Nanobody variants against the chemotaxis protein CheW

The target is the chemotaxis protein CheW from Noviherbaspirillum, and both chains are numbered sequentially from their first residue.

Target sequence: MDSANSSREASAALSHTPQISPDRAARRARMRDFQTHLVDRMHAARSGADAHVNGLAVVIGGSRYLLDLKQAGEITTVGAITGVPLTADWFLGLSNLRGNLISIIDLARFQGGESTVIEKDSRVVAFAPALGFNCGLLVSRVLGLRNVAEMTLKNPAAAADNPPWLARHYVDQEAQDWTELDLSLITQDSRFLHVGS

Starting nanobody, the first reference: QVQLQESGGGLVQAGGSLRLSCAASGYTLSNFIMGWYRQAPGKEREFVAAINTGGRTGYADSVKGRFTISRDNAKNTVYLQMNSLKPEDTAVYYCAAFRFGGRPAAYWGQGTQVTVSS

Computed backbone of the complex, before any changes:
Amino acid sequence: MDSANSSREASAALSHTPQISPDRAARRARMRDFQTHLVDRMHAARSGADAHVNGLAVVIGGSRYLLDLKQAGEITTVGAITGVPLTADWFLGLSNLRGNLISIIDLARFQGGESTVIEKDSRVVAFAPALGFNCGLLVSRVLGLRNVAEMTLKNPAAAADNPPWLARHYVDQEAQDWTELDLSLITQDSRFLHVGS
Amino acid sequence: QVQLQESGGGLVQAGGSLRLSCAASGYTLSNFIMGWYRQAPGKEREFVAAINTGGRTGYADSVKGRFTISRDNAKNTVYLQMNSLKPEDTAVYYCAAFRFGGRPAAYWGQGTQVTVSS
């Protein structure tokens, strides 16, 4: 059936591994290239995105969120997480990111939803270093970049009970709902900062 | 940078007591969750006790009722009082400090040996 020629299109299907190449090594090489390309696209969007307001699109707790590209940092797979005693269940613990321990949080659980199941599509989105807060979000999926200028801002009165870090909501051209997650504001939220249980 | 130094380990007979200390230099511990961990030869490092910034404590089931963690913020020191010691308590004991959002997120001491003879 279809094979590697679909790799040039925006297909969800994964590229096929050559029959004679080591399957495991080829998959790791393709994953590194994808992650490098995503990081490069994020840098390019930050540099030239003034005319195109771009957000990093993620899924948390089954809902769609947009992160400001100046606030979102590196995206990695989910490594081993070491719990810290006497902390809230939404604080998952510590993980190693390029030799540095960072704190990993489950925002779905923080908001009162079910704990996020860590699966092969799960990712950690680190806070940008400029935020001065050494933390990462566990997300169910990274959906790529979205142009927020092509979305419609929803009536803010309907979200009056939301915390400040979830103040803005959008509807895209496919009628899907999006919530802007402000990482700079959540780091000032007192409940977020009190990880002790 | 924060440095943690454990002390108070040694050799003790079963049923005896020891008090471990963990002193910090380079930073104030009052904003850290402090913990004690231990590692016996051939085993993984395991949680022993913790104390949060508000003074709430928690213990591994194997040490509840026998060990007490405390902190003295004025001395920048955390203690582990170990009573009714058993041979299975033999391990290297490590002090750890954690602060949410910190860089680094955690610090570890070098460890102090506790040996409980039967």
């Amino acid at each position: 059936m279809d094979s590697a020629n679909s790799s040039r299109e925006a297909s969800a299907a994964l590229s096929h591994t050559p029959q004679i190449s080591p399957d495991r090594a080829a998959r790791r090489a393709r994953m590194r290239d994808f992650q490098t390309h995503l990081v490069d696209r994020m840098h390019a969007a930050r540099s030239g995105a003034d005319a195109h307001v771009n957000g990093l699109a993620v899924v948390i707790g089954g809902s769609r969120y947009l992160l400001d590209l100046k606030q979102a940092g590196e995206i990695t797979t989910v490594g081993a997480i070491t719990g810290v005693p006497l902390t809230a269940d939404w604080f998952l613990g510590l993980s190693n990111l390029r030799g540095n321990l960072i704190s990993i949080i489950d925002l779905a659980r923080f908001q009162g939803g079910e704990s996020t199941v860590i699966e092969k599509d799960s990712r950690v989105v680190a806070f940008a270093p400029a935020l001065g807060f050494n933390c990462g979000l566990l997300v169910s999926r990274v959906l790529g970049l979205r142009n927020v200028a092509e979305m419609t801002l929803k009536n803010p009165a309907a979200a009056a009970d939301n915390p400040p870090w979830l103040a803005r909501h959008y509807v895209d051209q496919e009628a899907q709902d999006w919530t802007e997650l402000d990482l700079s504001l959540i780091t000032q939220d007192s409940r977020f900062l009190h990880v002790g249980s | 940078q924060v440095q943690l130094q454990e002390s108070g380990g040694g050799l003790v007979q079963a049923g005896g007591s020891l008090r471990l200390s963990c002193a910090a230099s380079g930073y104030t511990l009052s904003n850290f969750i402090m913990g004690w961990y231990r590692q016996a030869p051939g085993k993984e490092r395991e949680f022993v006790a913790a104390i949060n910034t508000g003074g709430r404590t928690g213990y591994a089931d194997s040490v509840k009722g026998r060990f007490t963690i405390s902190r003295d913020n004025a001395k920048n020191t955390v203690y582990l009082q170990m009573n009714s010691l058993k041979p299975e308590d033999t391990a290297v004991y490590y002090c750890a400090a954690f602060r949410f959002g910190g860089r680094p997120a955690a610090y570890w001491g070098q460890g102090t040996q506790v040996t409980v003879s039967s």

Every structure and every binding outcome below is computed; none is measured.

1. A change is made to the binder: F98L. The predicted outcome for binding is a decline, and a large one. Phe98 sits in CDR3, where it packs against the target's Val84, Phe91 and Leu94. With leucine there, the model settles on no dependable placement, so no new contacts can be read. Leucine is still nonpolar, but it is smaller and lacks the aromatic ring, which probably leaves this patch less well filled. The reference keeps Phe98.

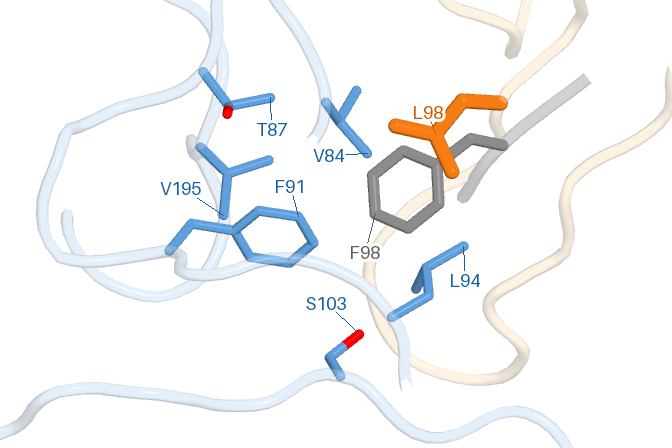
Close-up of F98L, with the old side chain in gray, the new one in orange and target residues, including Val84, Phe91 and Leu94, in blue. These views use one predicted model apiece and draw its polar contacts as dashes; only those that persist from model to model count as bonds in the text.

2. Predicted engagement of the target by the A105V variant wanes, by a plain margin. Ala105, also in CDR3, rests on the target's Leu94 and Leu101, and Val105 rests on the same two residues. The contacts therefore do not explain the loss. The swap is dropped and Ala105 stays.

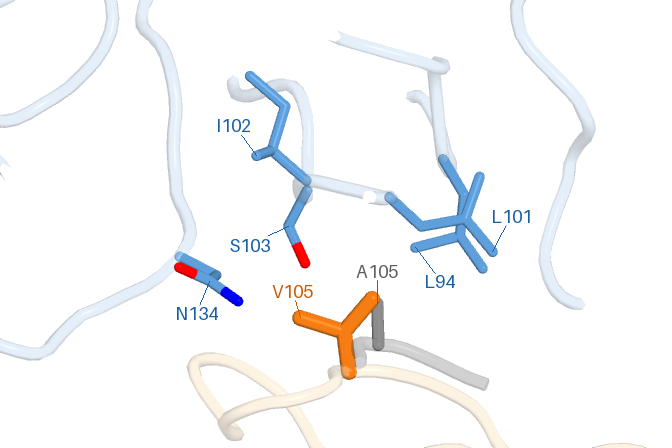
Close-up of A105V, with target residues Leu94, Leu101, Ile102, Ser103 and Asn134.

3. Now, when it comes to A106T, predicted binding to the target gets much worse. Ala106 in CDR3 makes only slight contact with the target's Leu94 and Leu101, and the threonine variant yields no trustworthy pose. Threonine brings a polar hydroxyl close to two nonpolar leucines, which is a likely source of the trouble. The reference is unchanged.

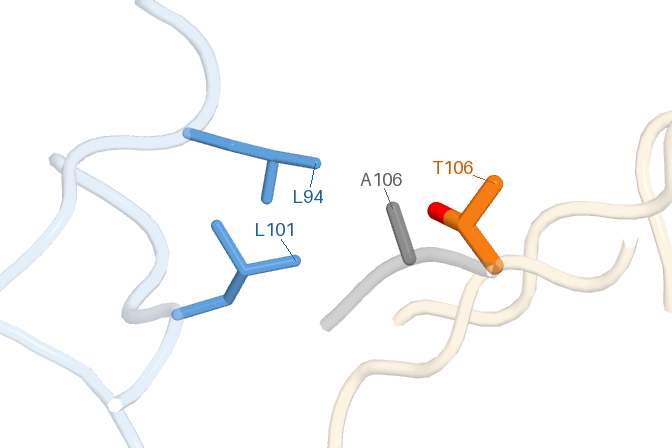
Close-up of A106T, with target residues Leu94 and Leu101.

4. The F100S variant is predicted to be a weaker binder than the reference, by a plain margin. Phe100 in CDR3 packs against a broad group of target residues: Trp90, Phe91, Ser103, Ile105, Phe133, Cys135, Phe192 and Val195. Ser100 keeps only a backbone-to-backbone hydrogen bond with Val195. The pose shifts: the binder's Tyr37, Gly102 and Arg103 pick up contacts with Gly83, Leu193 and Phe133, while Ala50 loses Pro85 and Arg56 loses its packing on Ser197. Serine is small and polar, so it probably cannot replace the packing of a large aromatic ring. Phe100 stays.

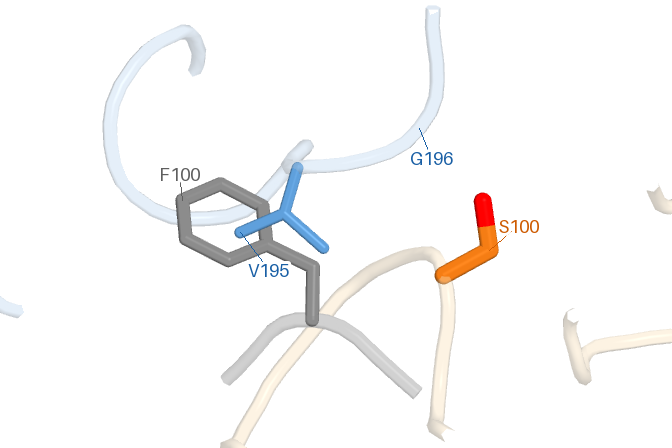
Close-up of F100S, with the old binder laid onto the new pose and target residues Val195 and Gly196.

5. The G58S variant shows essentially unchanged predicted binding. Gly58 in CDR2 only grazes the target's Leu86, whereas Ser58 packs against it. This small side chain adds a little contact, but apparently too little to matter. With no gain to keep, the reference retains Gly58.

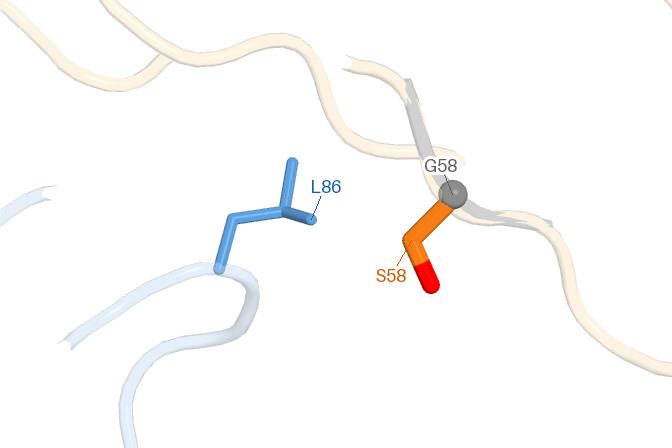
Close-up of G58S, with the old binder laid onto the new pose and target residue Leu86.

6. With F100W, the binder is predicted to hold the target far less firmly. The swap returns to Phe100 and its broad packing, this time keeping an aromatic side chain but enlarging it. The model gives no reliable pose for Trp100. Tryptophan's extra bulk may be more than this site can take, though without a pose that remains an inference. Phe100 stays in the reference.

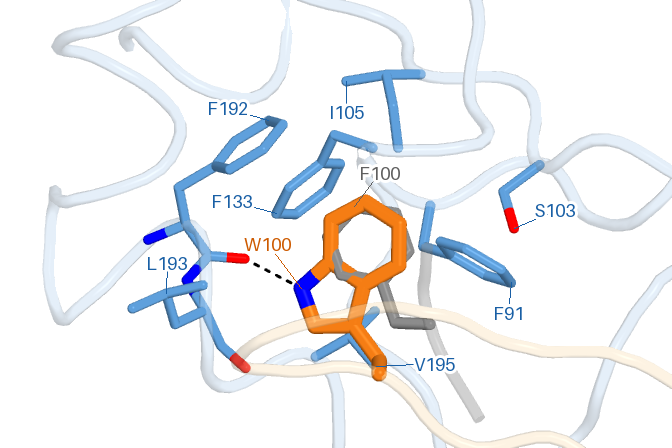
Close-up of F100W, with target residues including Phe91, Ile105, Phe133, Phe192 and Val195.

7. A change is made to the binder: I51E together with G101S. The predicted outcome for binding is a steep decline. Ile51 in CDR2 lies lightly against the target's Leu86, and Gly101 in CDR3 shares a backbone-to-backbone hydrogen bond with Asn134. Neither new residue has a dependable placement. A negative charge beside nonpolar Leu86 is a plausible cost, but the two swaps are not tested apart, so the blame cannot be assigned. Neither is carried forward.

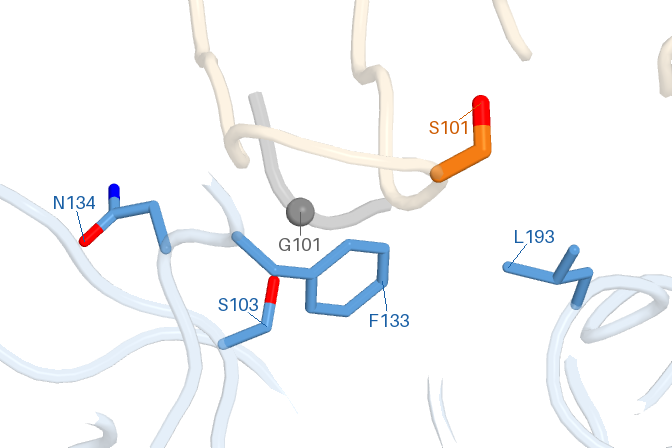
Close-up of G101S from the double variant, laid onto the earlier design's pose, with target residues Ser103, Phe133, Asn134 and Leu193.

8. Predicted engagement of the target by the F98W variant wanes sharply. Phe98 packs on the target's Val84, Phe91 and Leu94; Trp98 still meets Val84 and Leu94 but loses Phe91. The larger ring system seems to fit this patch less well than phenylalanine does. Phe98 stays.

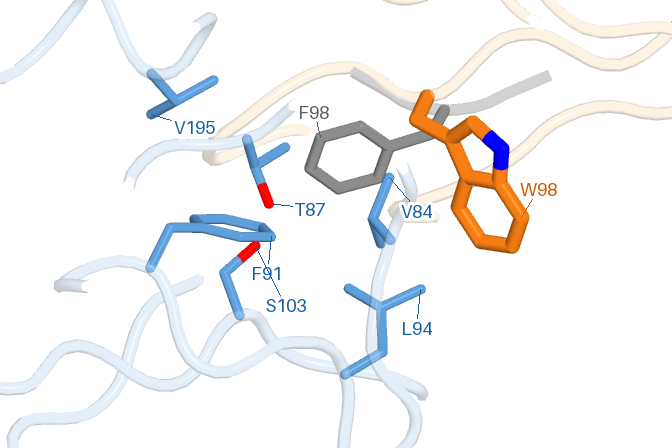
Close-up of F98W, with target residues including Val84, Phe91 and Leu94.

9. Now, when it comes to G102P, predicted binding to the target gets better, by a plain margin. In CDR3, Gly102 offers the target's Asn134 a backbone hydrogen bond and nothing more. Pro102 has a backbone-to-backbone hydrogen bond with Asn134 and also packs on Phe133. Proline's nonpolar ring gives Phe133 a surface that glycine lacks, which likely accounts for the gain. The swap is carried forward, and the reference now has Pro102.

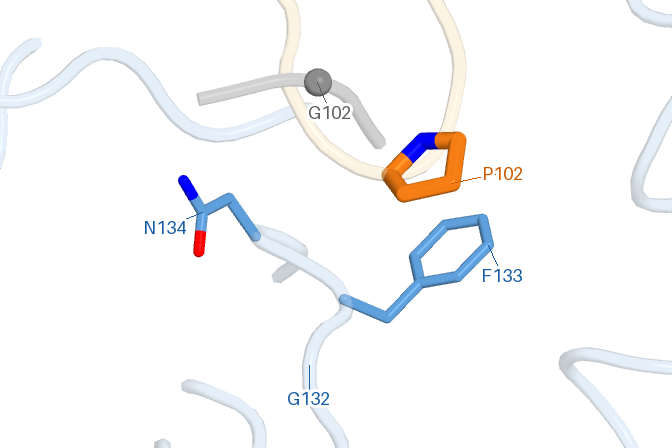
Close-up of G102P, with target residues Gly132, Phe133 and Asn134.

10. The R99E variant is predicted to be about the same as the reference in binding. Arg99 lies in CDR3 but has no steady contact with the target, and neither does Glu99. Reversing a charge here changes little, as might be expected of a side chain the target does not engage. Arg99 is kept.

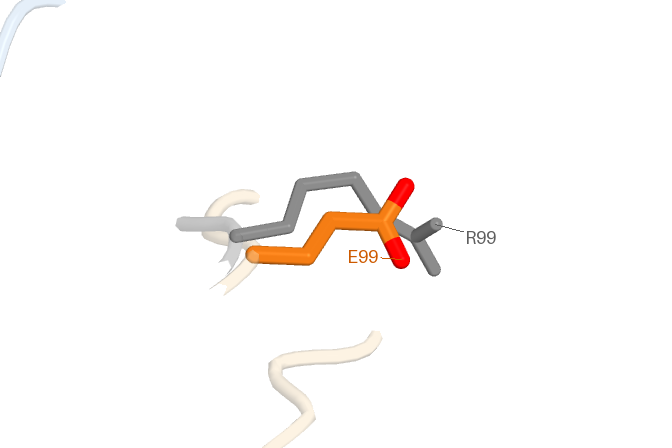
Close-up of R99E, with the old binder laid onto the new pose and no target residue near enough to be drawn.

11. The variant combining A50Y and F98T shows far poorer predicted binding. Ala50 in CDR2 packs on the target's Pro85 and Leu86, and in the current reference Phe98 packs on Val84 and Pro85. No confident placement emerges for either new residue. Threonine is smaller and more polar than phenylalanine, so it probably suits this nonpolar surface badly, but the share due to Tyr50 is unknown. Both swaps are set aside.

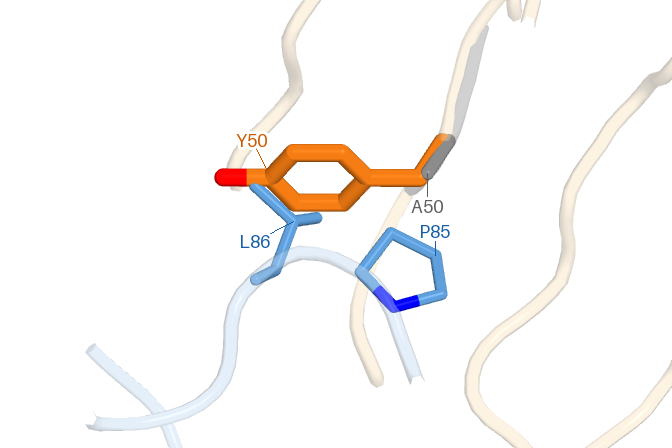
Close-up of A50Y from the double variant, laid onto the earlier design's pose, with target residues Pro85 and Leu86.

12. With P102N and A105R together, the binder is predicted to hold the target about as firmly as before. Asn102 retains both the packing on the target's Phe133 and the backbone-to-backbone hydrogen bond with Asn134. Arg105, like Ala105 in this reference, makes only slight contact with Leu94 and Leu101. Such closely matched contacts are consistent with the level result. The reference keeps Pro102 and Ala105.

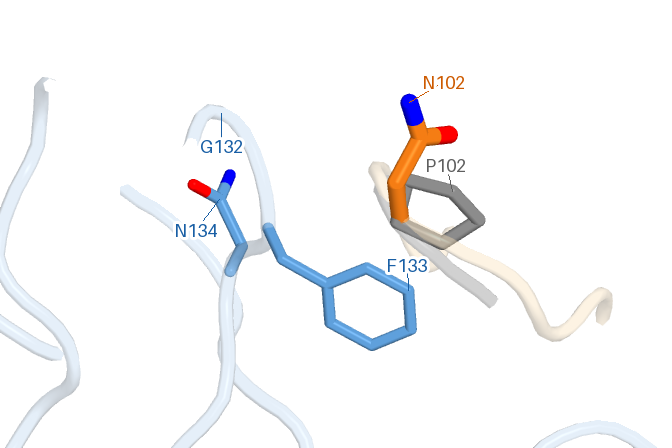
Close-up of P102N from the double variant, with target residues Gly132, Phe133 and Asn134.

13. A change is made to the binder: F32L together with F100Y. The predicted outcome for binding is an improvement, by a plain margin. Residue 32, in CDR1, has no steady target contact before or after. At position 100, phenylalanine and tyrosine alike pack on the target's Phe91 and Val195. The listed contacts do not explain the gain, and the two swaps are not separated, so neither earns the credit alone. Both are carried forward.

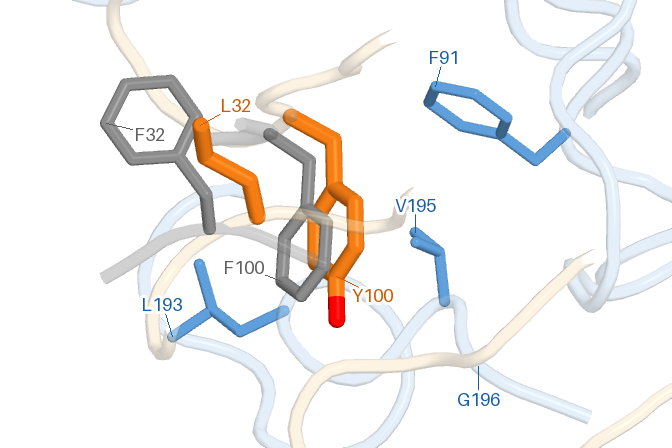
Close-up of F100Y and F32L, with target residues Phe91, Leu193, Val195 and Gly196.

14. Predicted engagement of the target by the P104V variant wanes severely. Pro104 in CDR3 packs on the target's Leu94, Ile102 and Asn134. Val104 keeps Leu94 and reaches Leu101, but gives up Ile102 and Asn134; elsewhere, Tyr100 gains packing on Phe133. Valine is also nonpolar but lacks proline's rigid ring, which may be what this position relies on. Pro104 stays.

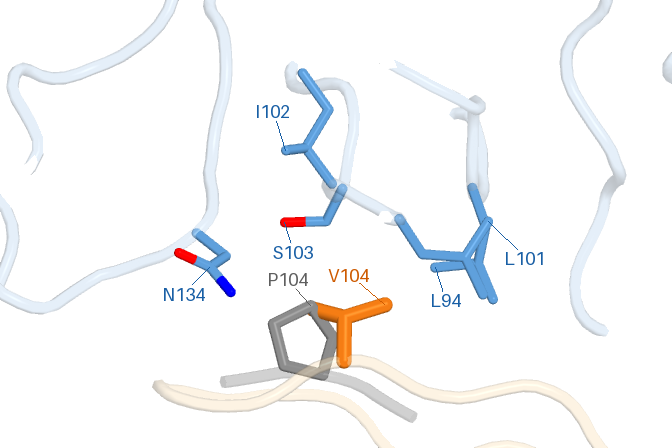
Close-up of P104V, with target residues Leu94, Leu101, Ile102, Ser103 and Asn134.

15. Now, when it comes to A106L, predicted binding to the target gets better, by a plain margin. Ala106 makes only slight contact with the target's Leu94 and Leu101, while Leu106 packs firmly on Leu94. Nearby, Phe98 gains Phe91 and Leu94 but gives up Pro85, and Pro104 loses Asn134. A larger nonpolar side chain probably suits these leucines, in contrast to the polar threonine tried earlier. The swap is carried forward.

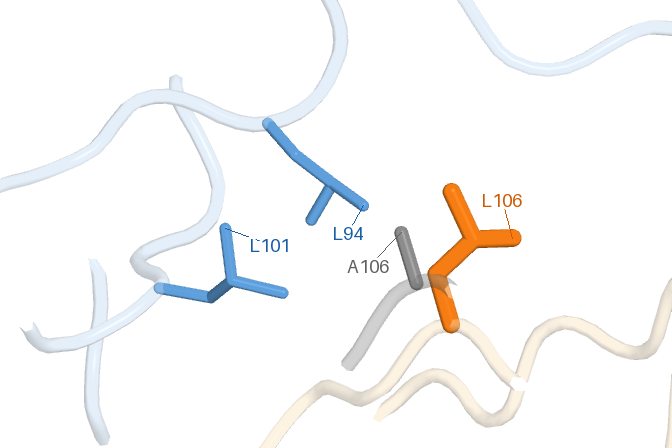
Close-up of A106L, with target residues Leu94 and Leu101.

16. The I33P variant is predicted to be a weaker binder than the reference, by a plain margin. Ile33 in CDR1 packs on the target's Val84; Pro33 has no steady contact. The pose shifts as well. Phe98 trades Phe91 and Leu94 for Pro85, and Tyr100 gains Val84 and Thr87 but loses its side-chain hydrogen bond to the backbone of Phe192. Proline's smaller side chain probably cannot replace isoleucine's packing. Ile33 stays.

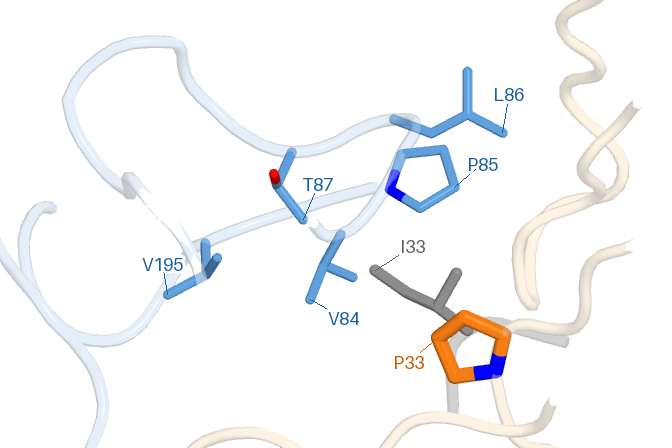
Close-up of I33P, with target residues Val84, Pro85, Leu86, Thr87 and Val195.

17. The Y100K variant shows far poorer predicted binding. Tyr100 packs on the target's Phe91, Leu193 and Val195, and its side chain hydrogen-bonds to the backbone of Phe192. Lys100 merely brushes Gly196. In the shifted pose, Arg56 gains Leu86 but Ile33 loses Val84. Lysine is charged and has no aromatic ring, so it is probably a poor substitute among these nonpolar residues. Tyr100 stays.

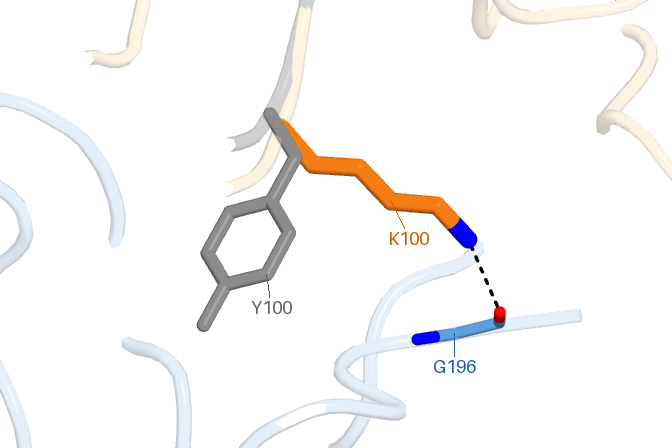
Close-up of Y100K, with the old binder laid onto the new pose and target residue Gly196.

The overall best is therefore the reference carrying G102P, F32L, F100Y and A106L, predicted to bind far better than the starting nanobody.

Best design: QVQLQESGGGLVQAGGSLRLSCAASGYTLSNLIMGWYRQAPGKEREFVAAINTGGRTGYADSVKGRFTISRDNAKNTVYLQMNSLKPEDTAVYYCAAFRYGPRPALYWGQGTQVTVSS

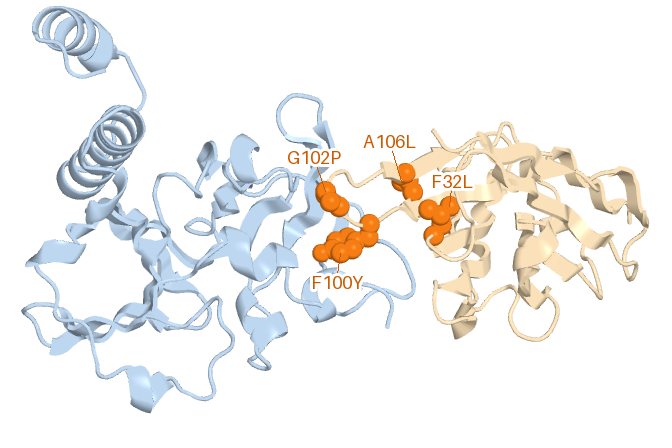
The whole complex, with the target in pale blue, the binder in pale orange and the side chains that differ from the start as orange spheres.

What the predictions favor for this target is a largely nonpolar CDR3 surface with closely matched side chains. Position 98 calls for phenylalanine: leucine and tryptophan each fare far worse, and threonine does too, though only alongside A50Y. Position 100 calls for an aromatic ring of moderate size. Serine, lysine and tryptophan all lose, while tyrosine belongs to an improved pair whose credit remains shared with F32L.

Around these two, proline at 102 improves on glycine by meeting Phe133, although asparagine holds level when paired with A105R. Proline at 104 is much preferred to valine. Position 106 favors leucine, a larger nonpolar side chain, over alanine, and threonine is best avoided. In CDR1, isoleucine at 33 is worth keeping for Val84.

The binder's Phe47, Ala50, Asn52 and Arg56 complete the modelled interface. Phe47 and Ala50 pack on Pro85, with Ala50 also meeting Leu86. The side chains of Asn52 and Arg56 hydrogen-bond to the backbones of Leu86 and Ser197. Of these four, only Ala50 is varied, and only in a pair, so their importance is inferred from contacts.

Some positions offer less guidance. Residues 58 and 99 tolerate the swaps tried without benefit. At 105, valine is unfavorable, yet arginine is neutral alongside P102N, so no simple size rule holds. The failure of I51E with G101S advises caution at both sites without showing which one matters. Overall, the predictions favor preserving the nonpolar packing around Val84, Phe91 and Leu94, and avoiding polar or charged replacements at the positions that supply it.